Interviewer: A lone tryptophan sits on a strand at this site. The target is a DUF5678 domain-containing protein from the Microgenomates group: MKAIDMTRIYRDYKGKWVALKSPTDMTVVASAKTLQEALFKAQKKGIKMPLMVDIPKEMLPIVGLGKISS

The starting design is a 78-residue minibinder: HPLRLESVGIEKGPDASLGLLRVRPLRDPNHRIEIAIPFPRDVTADEMRETFRQIGVDLSDEQVRRLKRLFDEALAAN

The two are predicted to dock like this:
Amino acid sequence: MKAIDMTRIYRDYKGKWVALKSPTDMTVVASAKTLQEALFKAQKKGIKMPLMVDIPKEMLPIVGLGKISS
Amino acid sequence: HPLRLESVGIEKGPDASLGLLRVRPLRDPNHRIEIAIPFPRDVTADEMRETFRQIGVDLSDEQVRRLKRLFDEALAAN
């Protein structure tokens, strides 16, 4: 299983919605400016239920193992 | 302190078999991250709880039942 590089995602996808393959496989399968476009692209690739994340325009000190819990 | 979900929004997906659950966890009021989770319309409360657990949010029984109820109500509305 390929490790997901969250630091690269936050750098490369600033200001975009990304579609991750699943909650447990955070491989980026699509991205776009809007949720609906990113979701559509992921579904076109056969990923029906991706985890969608809106990447902030500003860099945040995000822990790479961090999920959205405290 | 535990992570709190600041808002919950529910909308129909582009596929009629899906609903989209939009949440904003409260980490920093000035730098909010929004996620959207597609669930099948027939998702169970247990399946919701497991999906949230996988992304690091541990919902209580009351929270998941309320979330499931809100999800079902939103998808039943026009």

Designer: All structures here are computed, so every binding effect is a prediction rather than a measurement. Each trial mutates the best binder so far, the parent sequence.

Interviewer: Take asparagine in place of Ile33 and phenylalanine in place of Pro38, both in loops. Ile33 grazes target Tyr10, Val53 and Asp54, while Pro38 rests on target Met49 and Pro50. Beneficial, detrimental or neutral?

Designer: Detrimental, by prediction. Asparagine hydrogen-bonds to target Tyr10 and phenylalanine adds target Leu39, but the binder shifts and loses packing elsewhere. Either mutation could be responsible.

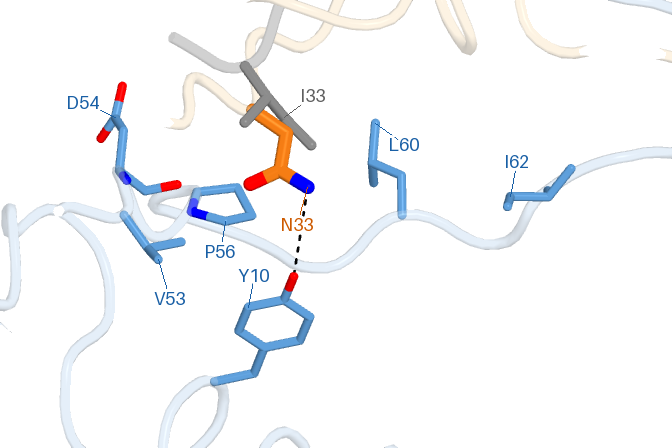
Asparagine (orange) in place of Ile33 (gray), with target residues including Tyr10, Val53 and Asp54 in blue. Throughout, dashed lines are the polar contacts of just the one model drawn; the discussion ignores those that don't recur across predictions.

Interviewer: Binder loop residue Glu34 lies against target Trp17 and shares a backbone hydrogen bond with target Asp54, despite their like charges. Would isoleucine in its place tighten or loosen the grip?

Designer: Neither, the prediction suggests. Both contacts survive and the like-charge pairing disappears, but the pose shifts and trades other contacts, perhaps cancelling any gain.

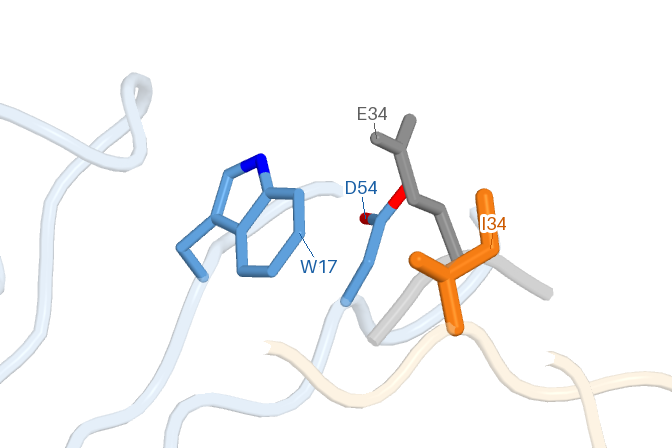
Isoleucine in place of Glu34, beside target Trp17 and Asp54.

Interviewer: Would tryptophan in place of Pro38 and leucine in place of Pro40 disrupt binding? Both loop prolines touch target Met49.

Designer: Yes, predicted binding is severely disrupted, with no reliable placement of the binder. Added bulk or lost loop stiffness might explain it.

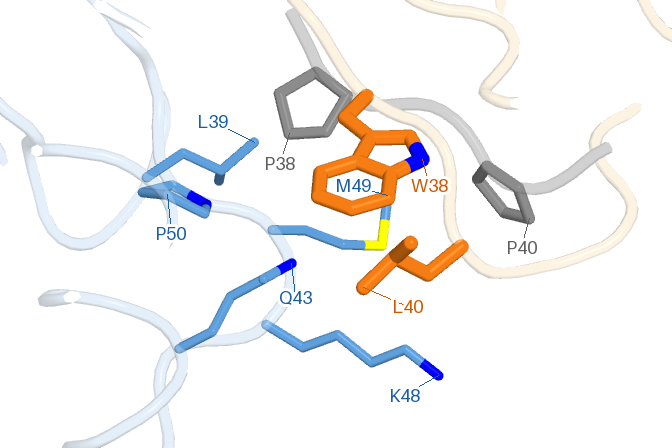
Tryptophan and leucine in place of Pro38 and Pro40, overlaid on the parent pose near target Met49 and Pro50.

Interviewer: Imagine tryptophan in place of Ala36, phenylalanine in place of Pro38 and glutamine in place of Gly56. Ala36, on strand 4, nestles against target Trp17, Leu35 and Met52; loop residue Gly56 has no steady partner. How would affinity compare?

Designer: Far lower predicted affinity, and no dependable pose. I suspect tryptophan overfills the alanine's space, though this trial cannot isolate that.

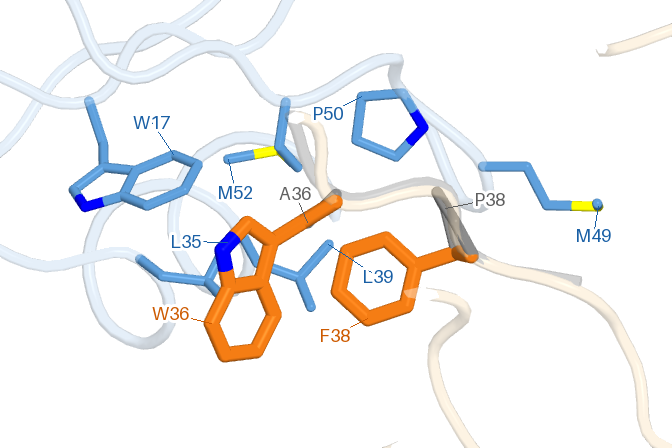
Tryptophan and phenylalanine in place of Ala36 and Pro38, overlaid on the parent pose near target Trp17, Met49 and Met52.

Interviewer: Any binding benefit from proline in place of Ile33, which only skims the target?

Designer: Yes, a predicted benefit, and this becomes the parent sequence. Proline settles against target Tyr10 and Val53. Its ring probably steadies the loop while offering those side chains a compact nonpolar surface.

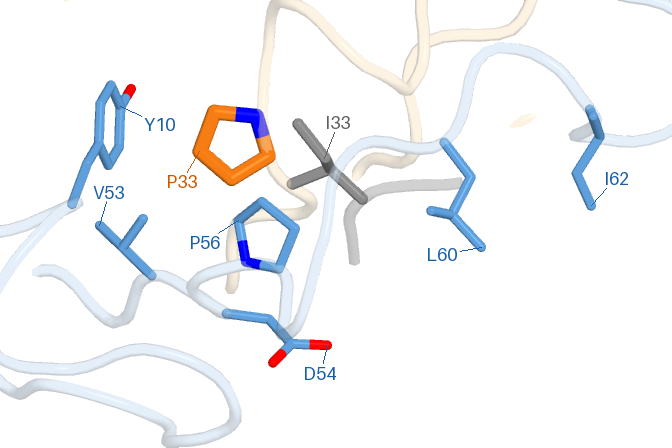
Proline in place of Ile33, beside target Tyr10 and Val53.

Interviewer: Does methionine in place of that Pro33, against target Tyr10 and Val53, outperform the parent sequence?

Designer: No, it is predicted to underperform. Methionine keeps target Val53 but loses Tyr10, suggesting that shape matters here beyond being nonpolar.

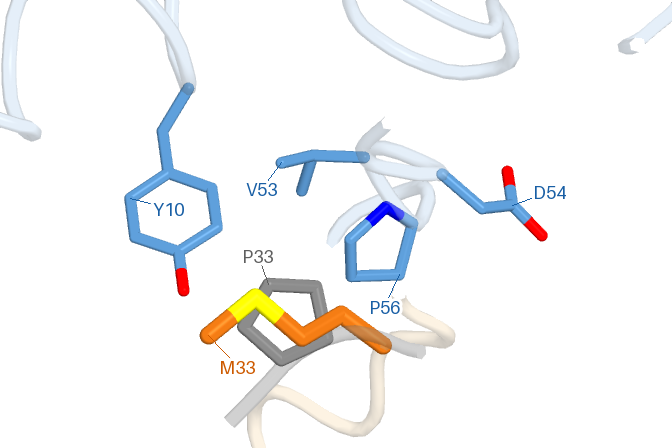
Methionine in place of Pro33, beside target Tyr10 and Val53.

Interviewer: How would you label arginine in place of Lys12, which brushes target Gln36 from strand 2, with aspartate in place of the enclosed Ala36?

Designer: Strongly detrimental in the prediction, with no trustworthy pose. Burying a charge among target Trp17, Leu35 and Met52 is the likelier cause, although the mutations come together.

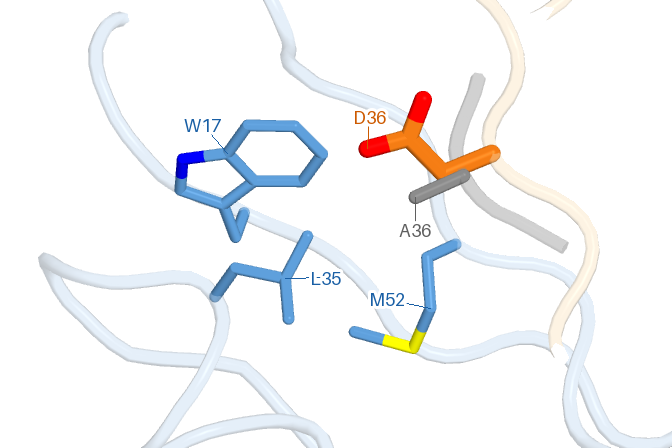
Aspartate in place of Ala36, near target Trp17, Leu35 and Met52.

Interviewer: Would isoleucine in place of Pro38, over target Met49 and Pro50, tighten or loosen the grip?

Designer: Likely neither, as modelled. Isoleucine keeps target Met49 and exchanges Pro50 for Leu39, while binder Leu20 and Ala36 lose some packing. Gains and losses may balance. Proline stays.

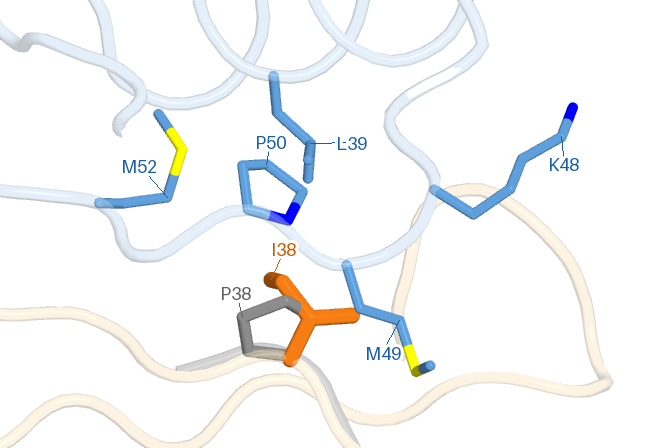
Isoleucine in place of Pro38, near target Leu39, Met49 and Pro50.

Interviewer: Binder Leu20, on strand 3, meets target Leu39, and binder Gln54, on helix 1, meets target Thr24. Would threonine in place of Leu20 and leucine in place of Gln54 disrupt binding?

Designer: Yes, modelled binding suffers badly. The new leucine retains target Thr24, but threonine hardly reaches target Leu39 and the pose moves. Poorer nonpolar cover there may contribute.

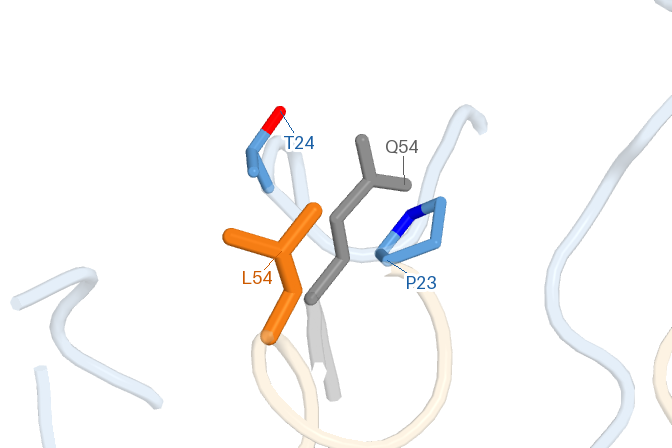
Leucine in place of Gln54, beside target Pro23 and Thr24.

Interviewer: Picture threonine in place of Asn30, a loop residue without steady contact, and phenylalanine in place of Pro33, against target Tyr10 and Val53. How would affinity compare?

Designer: Lower predicted affinity than the parent sequence. Phenylalanine merely grazes target Asp54, the pose shifts, and binder Ile35 loses target Val53. The large ring probably fits less well than proline.

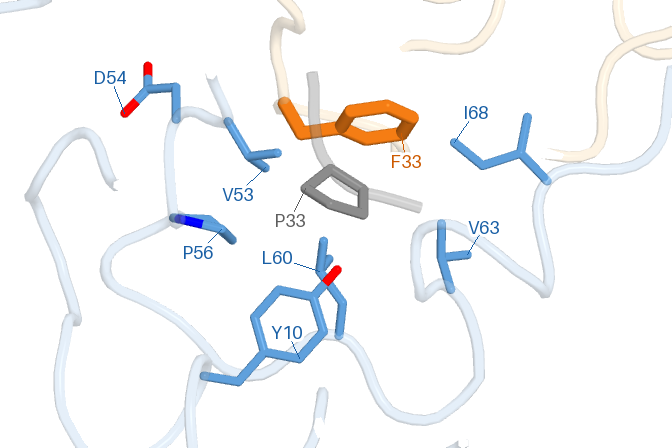
Phenylalanine in place of Pro33, near target Tyr10, Val53 and Asp54.

Interviewer: Any benefit from glutamine in place of Glu11, glutamate in place of Arg22 and valine in place of Ile35? On the binder's strands, Glu11 skims target Leu35 and Gln36, Arg22 leans on target Leu35, and Ile35 on target Val53.

Designer: None, it's a large predicted liability. All three positions lose contact, and binder Pro33 and Glu34 lose their packing. A new salt bridge from binder Arg32 to target Asp54 apparently cannot compensate.

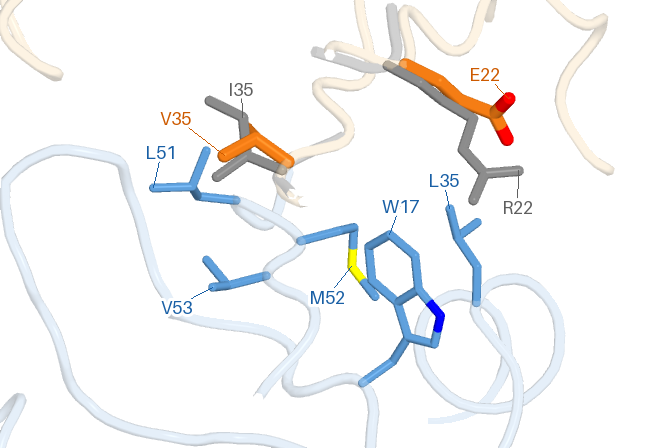
Valine and glutamate in place of Ile35 and Arg22, near target Trp17, Leu35 and Val53.

Interviewer: Does a variant with glutamine in place of both Leu20 and Arg22, and glutamate in place of Pro38, outperform the parent sequence? The originals cover target Leu39, Leu35, Met49 and Pro50.

Designer: No, it is predicted to underperform greatly, and its placement is uncertain. Polar groups probably suit this greasy surface poorly.

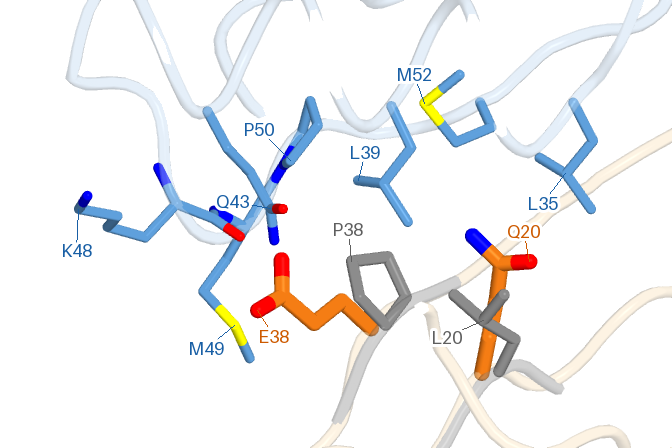
Glutamate and glutamine in place of Pro38 and Leu20, overlaid on the parent pose near target Leu39 and Met49.

Interviewer: Choose a label for histidine in place of Glu34, which lies along target Trp17.

Designer: Highly detrimental, as computed. The backbone bond to target Asp54 holds, but packing against target Trp17 goes, and binder Arg22 and Ile35 lose contacts too. Glutamate and isoleucine both cover that tryptophan, so this may matter more than charge.

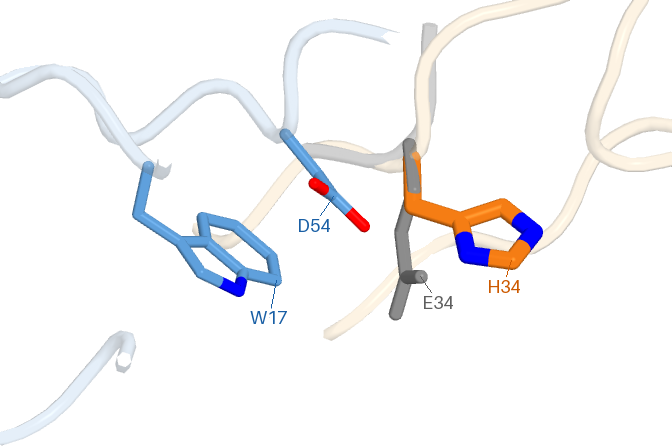
Histidine in place of Glu34, beside target Trp17 and Asp54.

Interviewer: Take proline in place of Glu6, a loop residue with no steady partner, and valine in place of Leu20, against target Leu39. Tighter or looser?

Designer: Tighter, by prediction, and both enter the parent sequence. Valine only brushes target Leu35 and Leu39, but binder Pro14 gains target Phe40, binder Pro38 gains target Leu39, and binder Lys12 forms a backbone hydrogen bond with target Gln36. A smaller nonpolar residue may let its neighbours settle, though the new proline could also contribute.

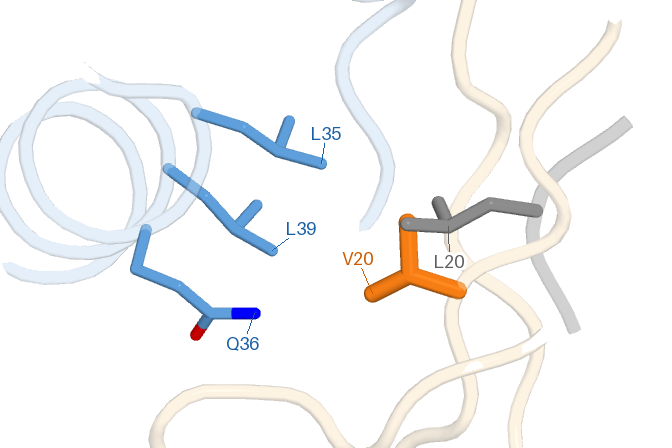
Valine in place of Leu20, near target Leu35, Gln36 and Leu39.

Interviewer: Would alanine in place of Gly13, aspartate in place of Glu62 and valine in place of Leu67 disrupt binding? Gly13 grazes target Gln36 from strand 2; the others, on helix 2, lack steady contact.

Designer: No, predicted binding looks undisturbed. Alanine lightly touches target Gln36 and Leu39, while binder Pro38 loses that leucine. These positions seem peripheral, and the parent sequence stands.

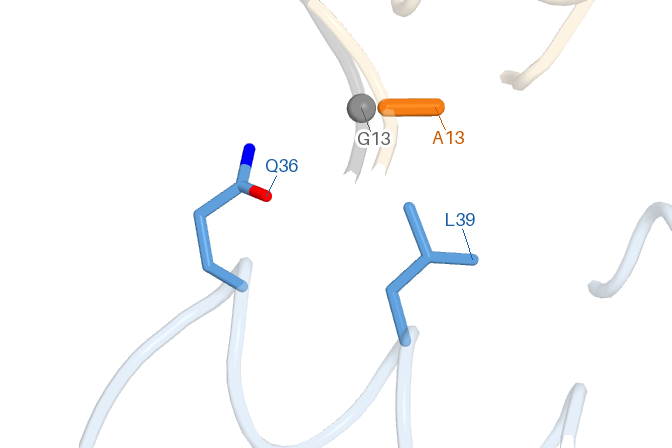
Alanine in place of Gly13, near target Gln36 and Leu39.

Interviewer: Imagine phenylalanine in place of Glu11, leucine in place of Ala36 and tyrosine in place of Gln54. Glu11 now hydrogen-bonds to target Gln36, Ala36 remains beside target Trp17, and Gln54 meets target Pro23 and Thr24. How would affinity compare?

Designer: Much lower predicted affinity, with no credible pose. Every variant replacing Ala36 behaves this way, which suggests crowding, though each carries other mutations.

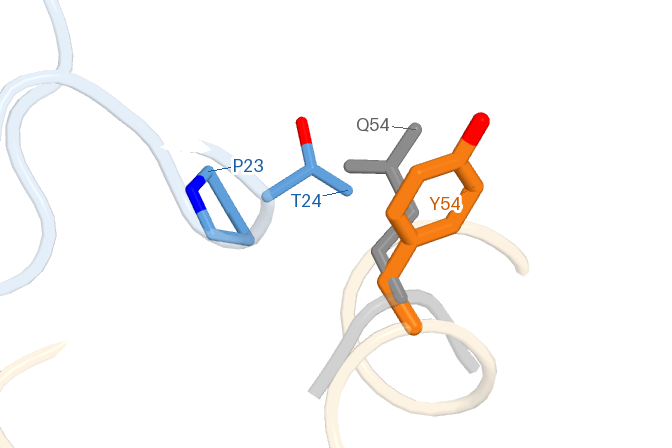
Tyrosine in place of Gln54, overlaid on the parent pose beside target Pro23 and Thr24.

Interviewer: Any benefit from valine in place of both Lys12 and Leu67, with glutamate in place of Asp46? Lys12 has its backbone bond with target Gln36; the other two sit on helices without steady target contact.

Designer: Yes, a predicted benefit, and all three join the parent sequence. None steadily touches the target. Binder Leu18 gains target Leu35 and Gln36, and binder Ile35 gains target Leu51, while binder Glu11 and Pro14 lose contacts. Valine's preference for strands might help at position 12, but the contacts don't clearly explain the result.

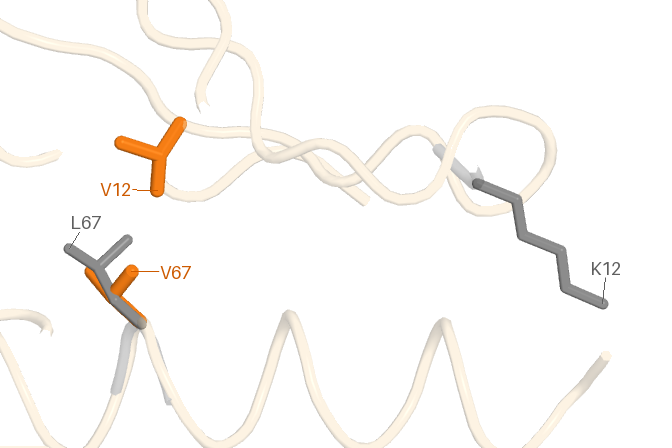
Valine in place of Lys12 and Leu67, with the old binder overlaid on the new pose and no target residue near enough to draw.

Interviewer: Do glutamine in place of Arg22, methionine in place of Ile35 and histidine in place of Gln54 together outperform the parent sequence? Arg22 skims target Trp17 and Leu35, and Ile35 covers target Leu51 and Val53. Gln54 meets target Pro23 and Thr24, with a backbone hydrogen bond to target Lys2.

Designer: No, they are predicted to underperform badly. Methionine keeps both partners and glutamine grazes target Leu35, but histidine retains only target Thr24. The pose shifts, and binder Leu18 loses target Leu35. These losses may add up.

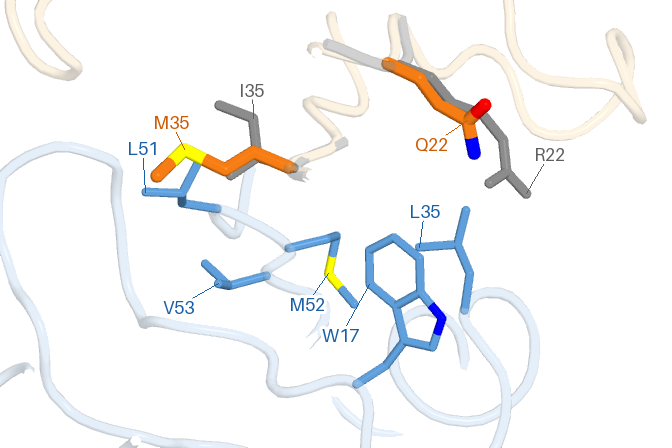
Methionine and glutamine in place of Ile35 and Arg22, near target Leu35, Leu51 and Val53.

Interviewer: Which label fits serine in place of Leu18 with valine in place of Pro38? Loop residue Leu18 rests on target Leu35 and Gln36, and Pro38 on target Leu39, Met49 and Pro50.

Designer: Severely detrimental, by prediction. Serine holds no steady contact, valine misses target Pro50, and binder Ile35 and Ile37 lose some packing. Since isoleucine is tolerated at position 38 in an earlier parent sequence, I suspect the loss of leucine's nonpolar reach.

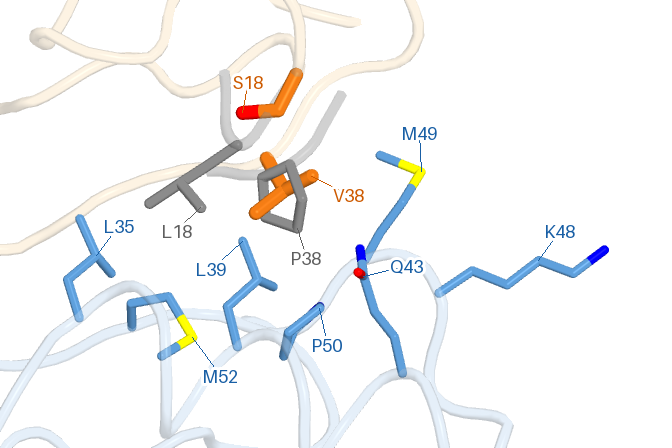
Valine and serine in place of Pro38 and Leu18, near target Leu35, Leu39 and Met49.

Interviewer: Which design is best overall?

Designer: The one carrying Pro6, Val12, Val20, Pro33, Glu46 and Val67. It is predicted to bind far better than the start, with a confidently modelled interface: HPLRLPSVGIEVGPDASLGVLRVRPLRDPNHRPEIAIPFPRDVTAEEMRETFRQIGVDLSDEQVRRVKRLFDEALAAN

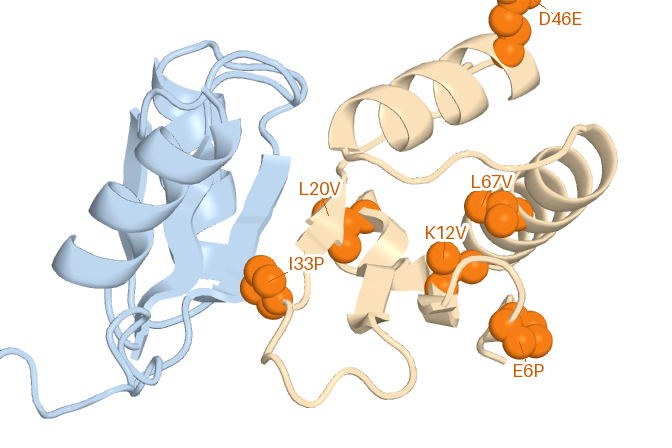
The final complex, with the target pale blue, the binder pale orange and side chains differing from the start as orange spheres.

Interviewer: What does this target want from a binder?

Designer: The predictions favor backbone hydrogen bonds from binder positions 34 and 36 to target Asp54 and Met52, surrounded by nonpolar packing. That means proline at 33 against target Tyr10 and Val53, glutamate or isoleucine at 34 over target Trp17, isoleucine at 35 against target Leu51 and Val53, and a small alanine at 36. Binder Ile37, Pro38 and Phe39 cover target Met49, with isoleucine tolerated at 38, and binder Ile55 meets target Leu51.

Around that core, they favor leucine at 18, a modest nonpolar residue at 20 and glutamine at 54. They disfavor methionine at 33 and histidine at 34. Less certainly, because the mutations come in groups, they argue against bulk or charge at 36, aromatics or charge at 38, and polar residues at 18 and 20.